Side-chain swaps in a minibinder for an ANTAR domain-containing protein

The target is an ANTAR domain-containing protein from Myxococcota.

Target sequence: MTRPRDTSPEAWAIVCEGIRRMTPAQRVDRAISLTILVHGAALAQIRKDHPDEDDRTHRLRLAARIIDPETMRAAFGWPHD

Starting binder sequence: SREEEELREIFATMLERGDQYRFLIFLYRLAKSRPEEMADYIYRVAARFARDIGNEELARIIEALHRVYQARQ

The predicted pose of the binder on its target:
């Protein structure tokens, strides 16, 4: 087990413990379920509301429903001004 | 490390089953739900993972998420 140099032993133990509490199968199921639940109806409505936009823009609009505006601008440069 | 490899396995599965936007939404929510030290570690592993698979655009986006996260702590 290799602790990053910028991480205290106490913080490292918390990180290791958090990761170890989930099995690989639980992590996959939880991630897929959360993604499907949040994304399905919203993406369908976005496509209906913006039929002339490309798939990338639809997915950015979906992300913007969950990720805050400042983060959206910093990470994606979106929305375009 | 084993913890890093387990986390990378989760990231790989998310990208394989979805796309980079769904992966980033997952990453954002995961980091937001954890203590600061764990969130920092998760963002660093995610950015390294993206570079290791050759996706520099994704790595840059993850680093931007991380920078905004750090600014708010």
């Amino acid at each position: 087990m290799t602790r990053p140099r910028d991480t205290s032993p106490e913080a490292w133990a918390i990180v290791c413990e958090g990761i170890r509490r989930m099995t690989p199968a639980q992590r996959v199921d939880r991630a897929i379920s959360l993604t499907i639940l949040v994304h399905g109806a919203a993406l369908a409505q976005i496509r209906k509301d913006h039929p002339d936009e490309d798939d990338r823009t639809h997915r950015l609009r979906l992300a913007a429903r969950i990720i805050d505006p400042e983060t959206m601008r910093a990470a994606f440069g979106w929305p375009h001004d | 490390s084993r913890e890093e490899e387990e986390l990378r396995e989760i990231f790989a599965t998310m990208l394989e089953r979805g796309d980079q936007y769904r992966f980033l939404i997952f990453l954002y929510r995961l980091a937001k739900s954890r203590p600061e030290e764990m969130a920092d570690y998760i963002y660093r592993v995610a950015a390294r993972f993206a570079r290791d698979i050759g996706n520099e655009e994704l790595a840059r986006i993850i680093e931007a998420l991380h920078r905004v996260y750090q600014a708010r702590q």

Every structure and binding effect here is computed rather than measured.

Does R48E with I61T improve binding over the starting design, or is it a liability? Binder Arg48 has no steady partner on the target, while Ile61 rests against target Phe76. The pair improves predicted binding, so this candidate becomes the reference, the design on which further swaps are made. Thr61 touches target Ala75 and Phe76, and the binder shifts, its first helix gaining contacts with target Val28 and Ile32 while losing a salt bridge to Arg27. The new seating may explain the gain, but neither swap can take sole credit.

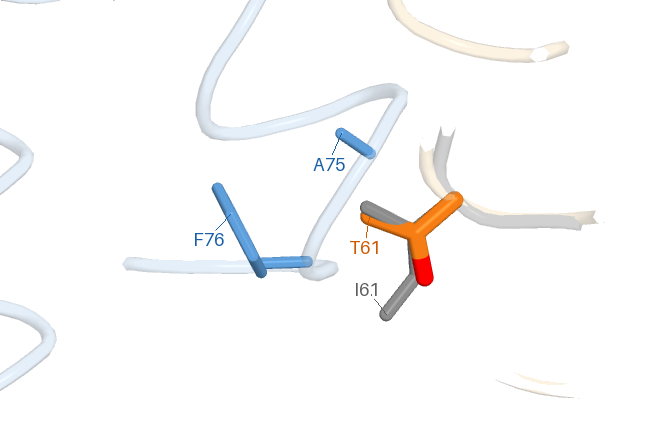
I61T near target Ala75 and Phe76, with the old binder laid onto the new pose, the old side chain gray, the new one orange and target residues blue. In every panel, a dashed line is a polar contact in that particular model; a bond that most other predictions lack is treated as absent in the text.

Does Y28W with R34I disrupt association? Binder Tyr28 lies against target Ile66 and Ile67 and hydrogen-bonds to Asp68, while binder Arg34 makes no lasting contact. Yes, predicted association is severely disrupted, and no reliable bound arrangement emerges. Tryptophan is bulkier and lacks tyrosine's hydroxyl, though either swap could be responsible.

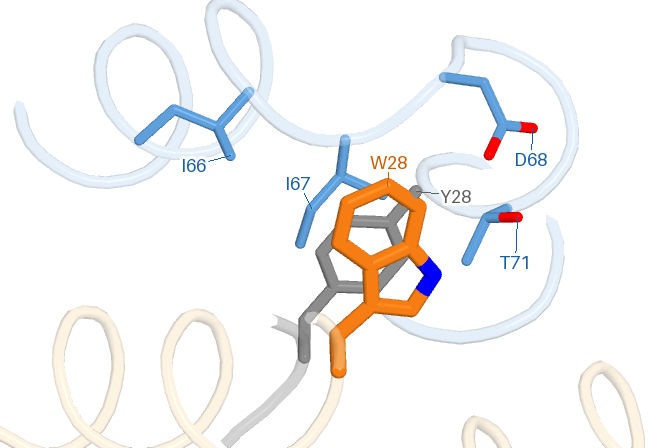
Y28W beside target Ile66, Ile67, Asp68 and Thr71.

Should you prioritize R17K when choosing binders to make? Arg17, on the binder's first helix, forms a salt bridge with target Asp29 and a hydrogen bond with Ser33. No, deprioritize it, as predicted binding falls. Lysine keeps both interactions and also touches target Ile36, so the contacts do not explain the loss.

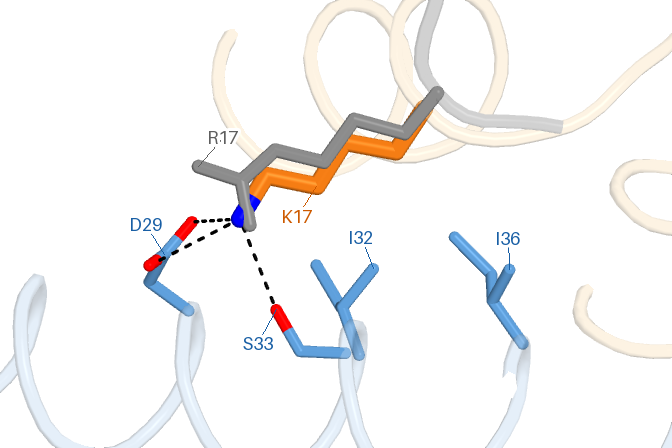
R17K among target Asp29, Ile32, Ser33 and Ile36.

Does M14F impair binding? Binder Met14, on the same helix, leans on target Ile32 and Ile36. No, it improves modelled binding and joins the reference. Phe14 keeps both isoleucines and adds target Thr35, so its ring probably covers this largely nonpolar patch more fully. Binder Arg22 also gains a hydrogen bond to the backbone of target Ile36 and no longer sits close to the like charge of target Arg59.

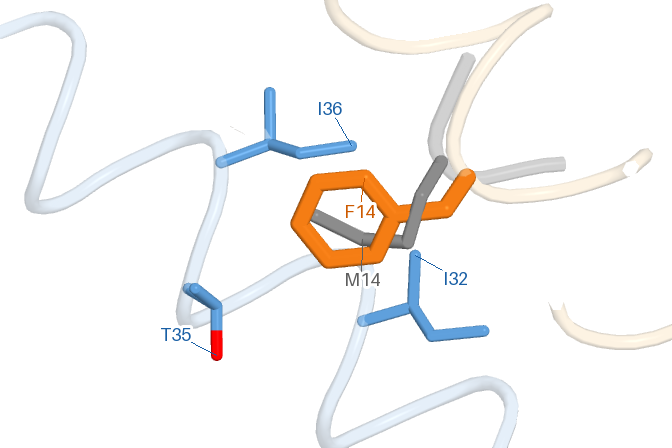
M14F with target Ile32, Thr35 and Ile36.

What is the net effect of adding R34Q and L65M to the reference? Binder Arg34 sits in a loop without a steady partner, and Leu65, on the fourth helix, touches target Thr71 and Ala75. The prediction is a net loss in binding. Met65 retains only Thr71, Gln34 makes no contact, and binder Arg22 again approaches target Arg59. Branched leucine may fit better, but the loop swap could also contribute.

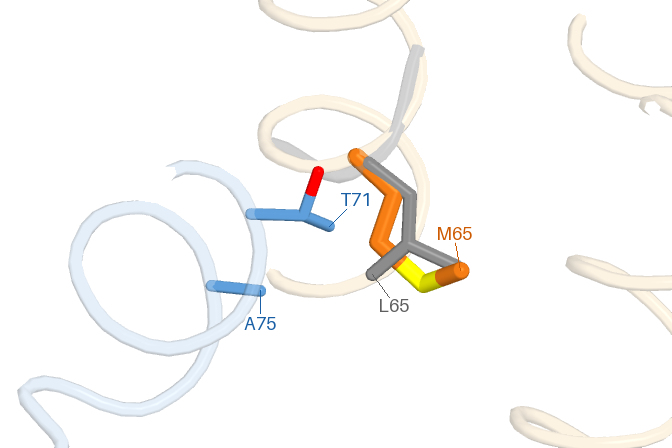
L65M near target Thr71 and Ala75, with the old binder laid onto the new pose.

Is I42L an improvement or a liability? Ile42, on the binder's third helix, has no stable contact with the target. It is neither, as computed binding is about the same, and the reference stands. Leu42 also stays out of the interface, and a lost contact between binder Tyr28 and target Thr71 has no evident cost.

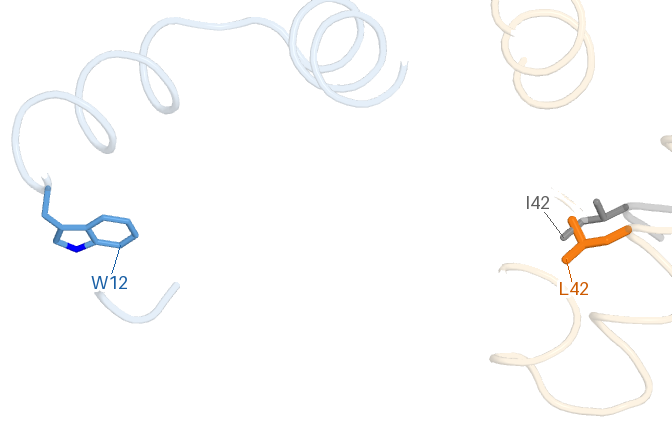
I42L with target Trp12.

Do Y28S and R72A disrupt association? Binder Tyr28 touches target Ile66, Ile67 and Thr71 and hydrogen-bonds to Asp68, while binder Arg72 forms salt bridges with Asp68 and Glu70. Yes, modelled association suffers greatly, leaving the binder's placement uncertain. Shortening both side chains likely removes packing and charge pairing together, though their shares cannot be separated.

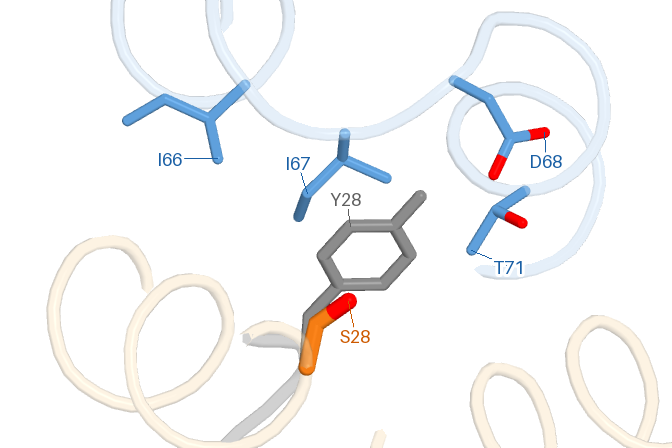
Y28S near target Ile66, Ile67, Asp68 and Thr71, with the candidate laid onto the earlier pose.

Does R17S with D19Y deserve priority? Binder Arg17 engages target Asp29 and Ser33, and Asp19, in the following loop, only grazes target Arg59. No, predicted binding falls sharply, with no convincing complex. Serine cannot form the salt bridge, and tyrosine replaces a negative charge near Arg59 with bulk, so either may be costly.

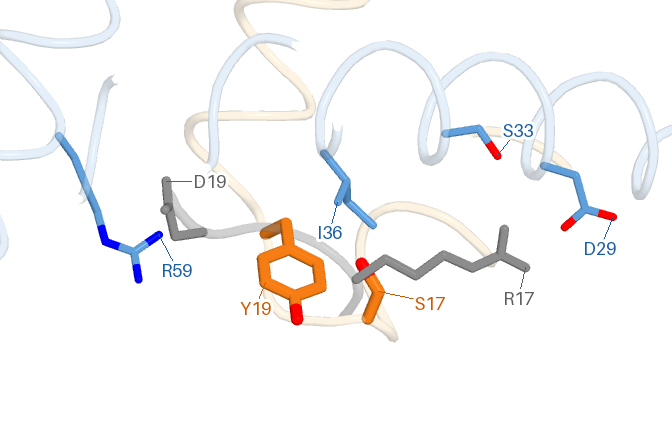
R17S and D19Y with target Asp29, Ser33, Ile36 and Arg59.

Does E3M impair binding? In the reference, Glu3 near the binder's amino terminus has no steady target partner. No, predicted binding is left intact, though the swap is not kept. Met3 finds no partner either, which probably explains the indifference.

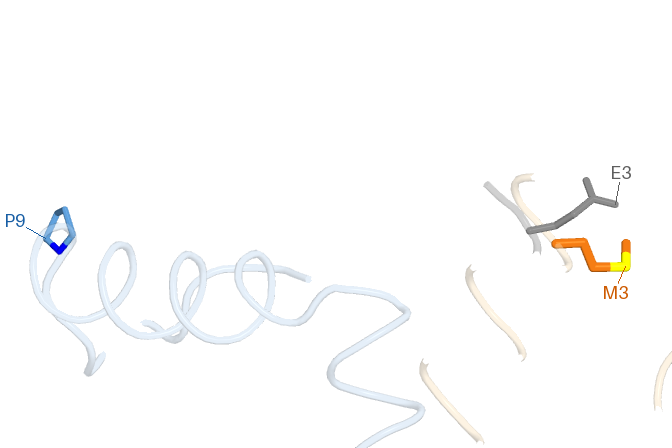
E3M with target Pro9.

What is the net effect of E3D with R34L, at two binder positions that make no lasting target contact? It is a large loss in computed binding. Neither new residue engages the target, but the binder's fourth helix loses packing against target Glu70 and Thr71 while its Arg72 gains a hydrogen bond to Thr71. These small changes do not readily explain so large a drop.

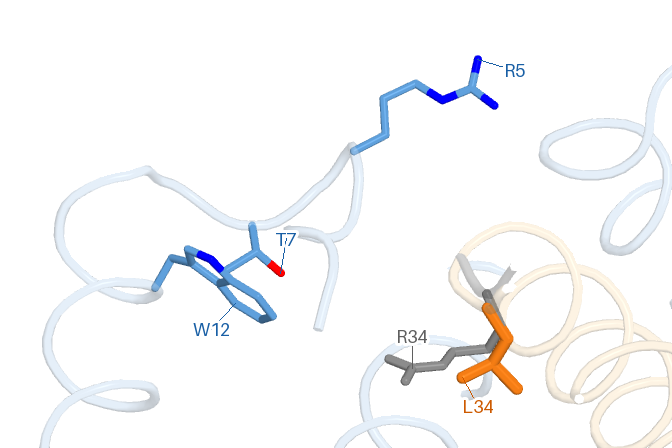
R34L with target Arg5, Thr7 and Trp12.

Does E37P with I42S help binding, or is it a liability? Binder Glu37 and Ile42 lie on the third helix, and neither holds the target in the reference. The pair is predicted to be neutral and is not carried forward. Both new residues remain unengaged, suggesting that these positions contribute little to the interface.

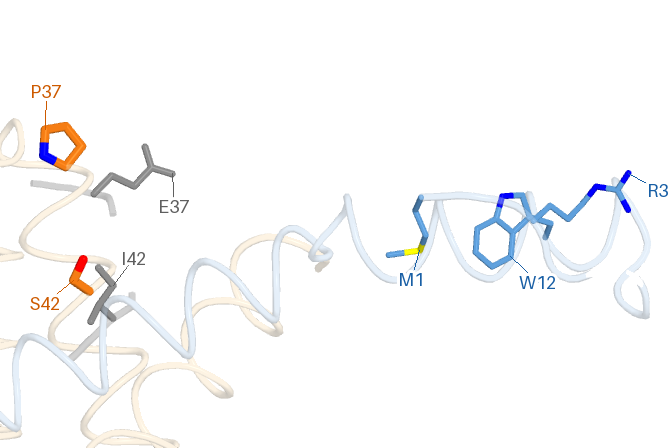
E37P and I42S with target Met1, Arg3 and Trp12.

Does R34H alone disrupt association? The binder's loop arginine has no regular partner on the target. Yes, predicted association weakens. His34 has no partner either, so contacts offer no explanation. Every candidate replacing Arg34 so far fares worse, which may reflect an indirect role in loop shape or overall charge.

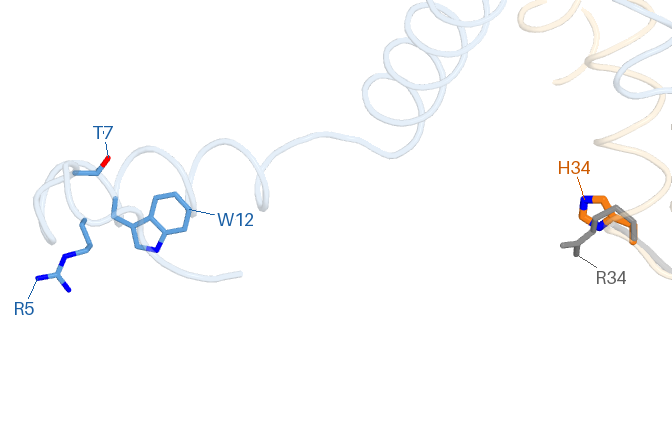
R34H with target Arg5, Thr7 and Trp12.

Should you prioritize E3L, which replaces the binder's unengaged Glu3 with a branched nonpolar residue? There is no particular reason to, since expected binding is essentially unchanged, and the reference stays. Like methionine, leucine makes no steady contact here.

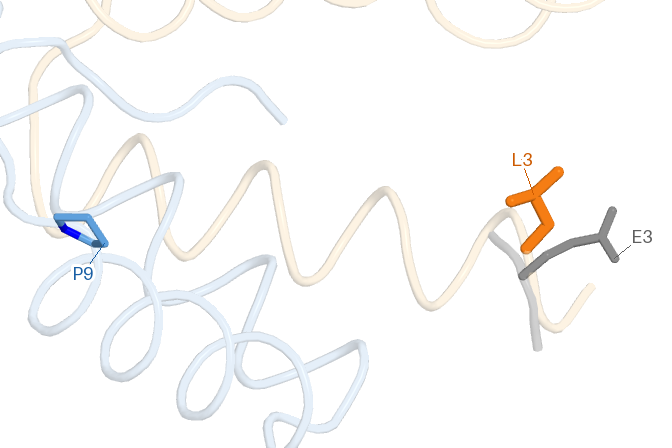
E3L with target Pro9.

Does R17K with R22Q impair binding? Binder Arg17 pairs with target Asp29 and Ser33, while Arg22, on the binder's second helix, touches target His39 and hydrogen-bonds to the Ile36 backbone. No, predicted binding improves, and this candidate becomes the reference. Lys17 keeps both partners, and Gln22 nestles against Ile36 and His39, hydrogen-bonding to the histidine. Because R17K alone hurts an earlier reference, glutamine is the likelier source of the gain, perhaps because a neutral amide suits a site near target Arg59. It is not tested alone, however.

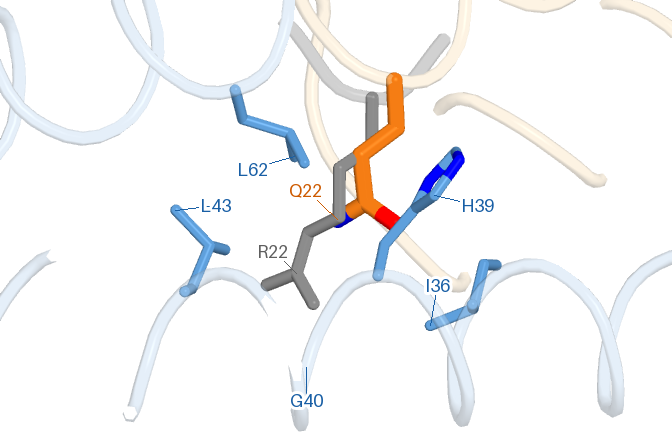
R22Q among target Ile36, His39, Gly40, Leu43 and Leu62.

What is the net effect of Y21T with Q22K? Binder Tyr21 hydrogen-bonds to target Arg56 and lies against Arg59, Leu60 and Phe76, while binder Gln22 holds target Ile36 and His39. The result is a net loss in modelled binding. Thr21 reaches only Arg59, Lys22 touches target His39 and Leu62 without a hydrogen bond, and binder Asp19 loses its salt bridge to Arg59. Losing the ring and restoring a positive charge may both matter.

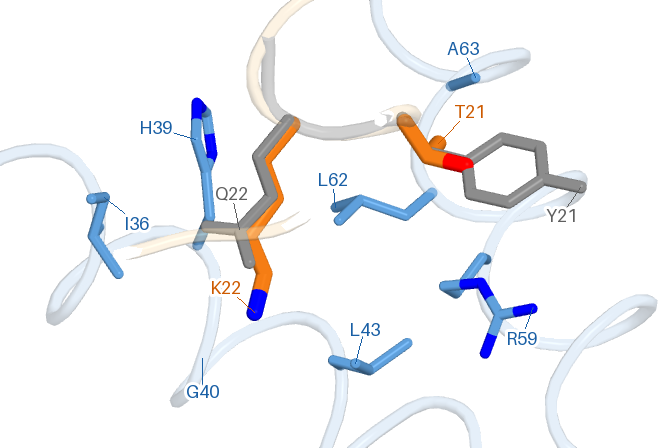
Y21T and Q22K with target Ile36, His39, Arg59 and Leu62.

Does K17E with D19P improve binding, or is it a liability? Binder Lys17 forms a salt bridge with target Asp29 and a hydrogen bond with Ser33, and binder Asp19 pairs with target Arg59. It is a severe predicted liability, with no dependable bound structure. Glutamate would probably repel Asp29, while proline removes the other charge pair and may distort the loop.

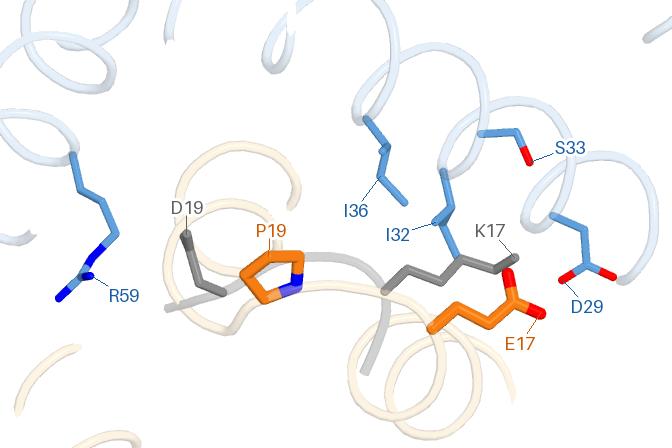
K17E and D19P with target Asp29, Ser33 and Arg59.

Does Y28W with R72M disrupt association? Binder Tyr28 covers target Ile66, Ile67 and Thr71 and hydrogen-bonds to Asp68, and binder Arg72 pairs with Asp68 and Glu70. Yes, computed association is badly disrupted, and the binder cannot be placed with confidence. Losing both polar partners of Asp68 is a plausible cause, although neither swap is isolated.

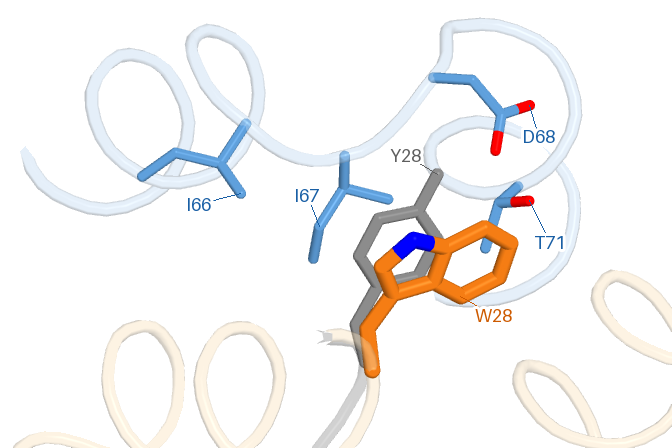
Y28W near target Ile66, Ile67, Asp68 and Thr71, with the candidate laid onto the earlier pose.

The best design overall carries M14F, R17K, R22Q, R48E and I61T. It is predicted to bind far better than the start, with a confidently modelled interface.

Final binder sequence: SREEEELREIFATFLEKGDQYQFLIFLYRLAKSRPEEMADYIYRVAAEFARDIGNEELARTIEALHRVYQARQ

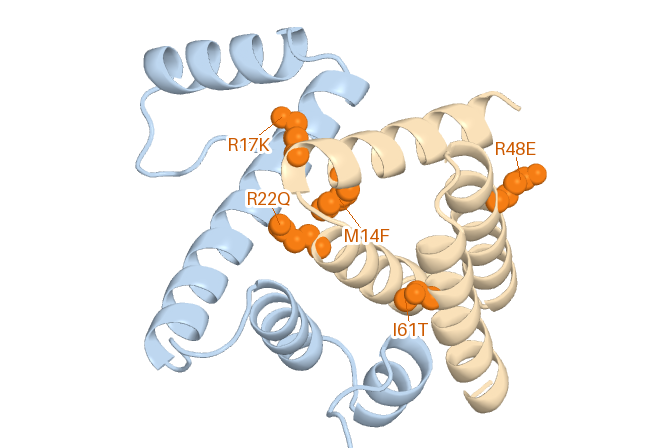
The final complex, with the target pale blue, the binder pale orange and side chains that differ from the start as orange spheres.

The predictions favor a binder that covers the target's nonpolar patches with its first, second and fourth helices. An aromatic Phe14 suits target Ile32, Thr35 and Ile36. Binder Tyr21, Leu24 and Thr61 gather around target Phe76, binder Ile25 meets target Leu62, Ala63 and Ile66, and binder Leu65 spans target Thr71 and Ala75. The binder's Tyr21 and Tyr28 combine ring packing with hydrogen bonds to target Arg56 and Asp68, respectively.

Around that core, the predictions favor matched polar partners: a positive residue at binder position 17 for target Asp29, Asp19 for target Arg59, Arg72 for target Asp68 and Glu70, and probably a neutral Gln22 for target His39. Much of this evidence comes from paired swaps, so individual roles remain inferred. Binder positions 3, 37 and 42 offer no gain with the residues tried. Avoid replacing Tyr21 or Tyr28, removing or reversing the paired charges, or assuming that the binder's Arg34 is free to change because it makes no steady contact.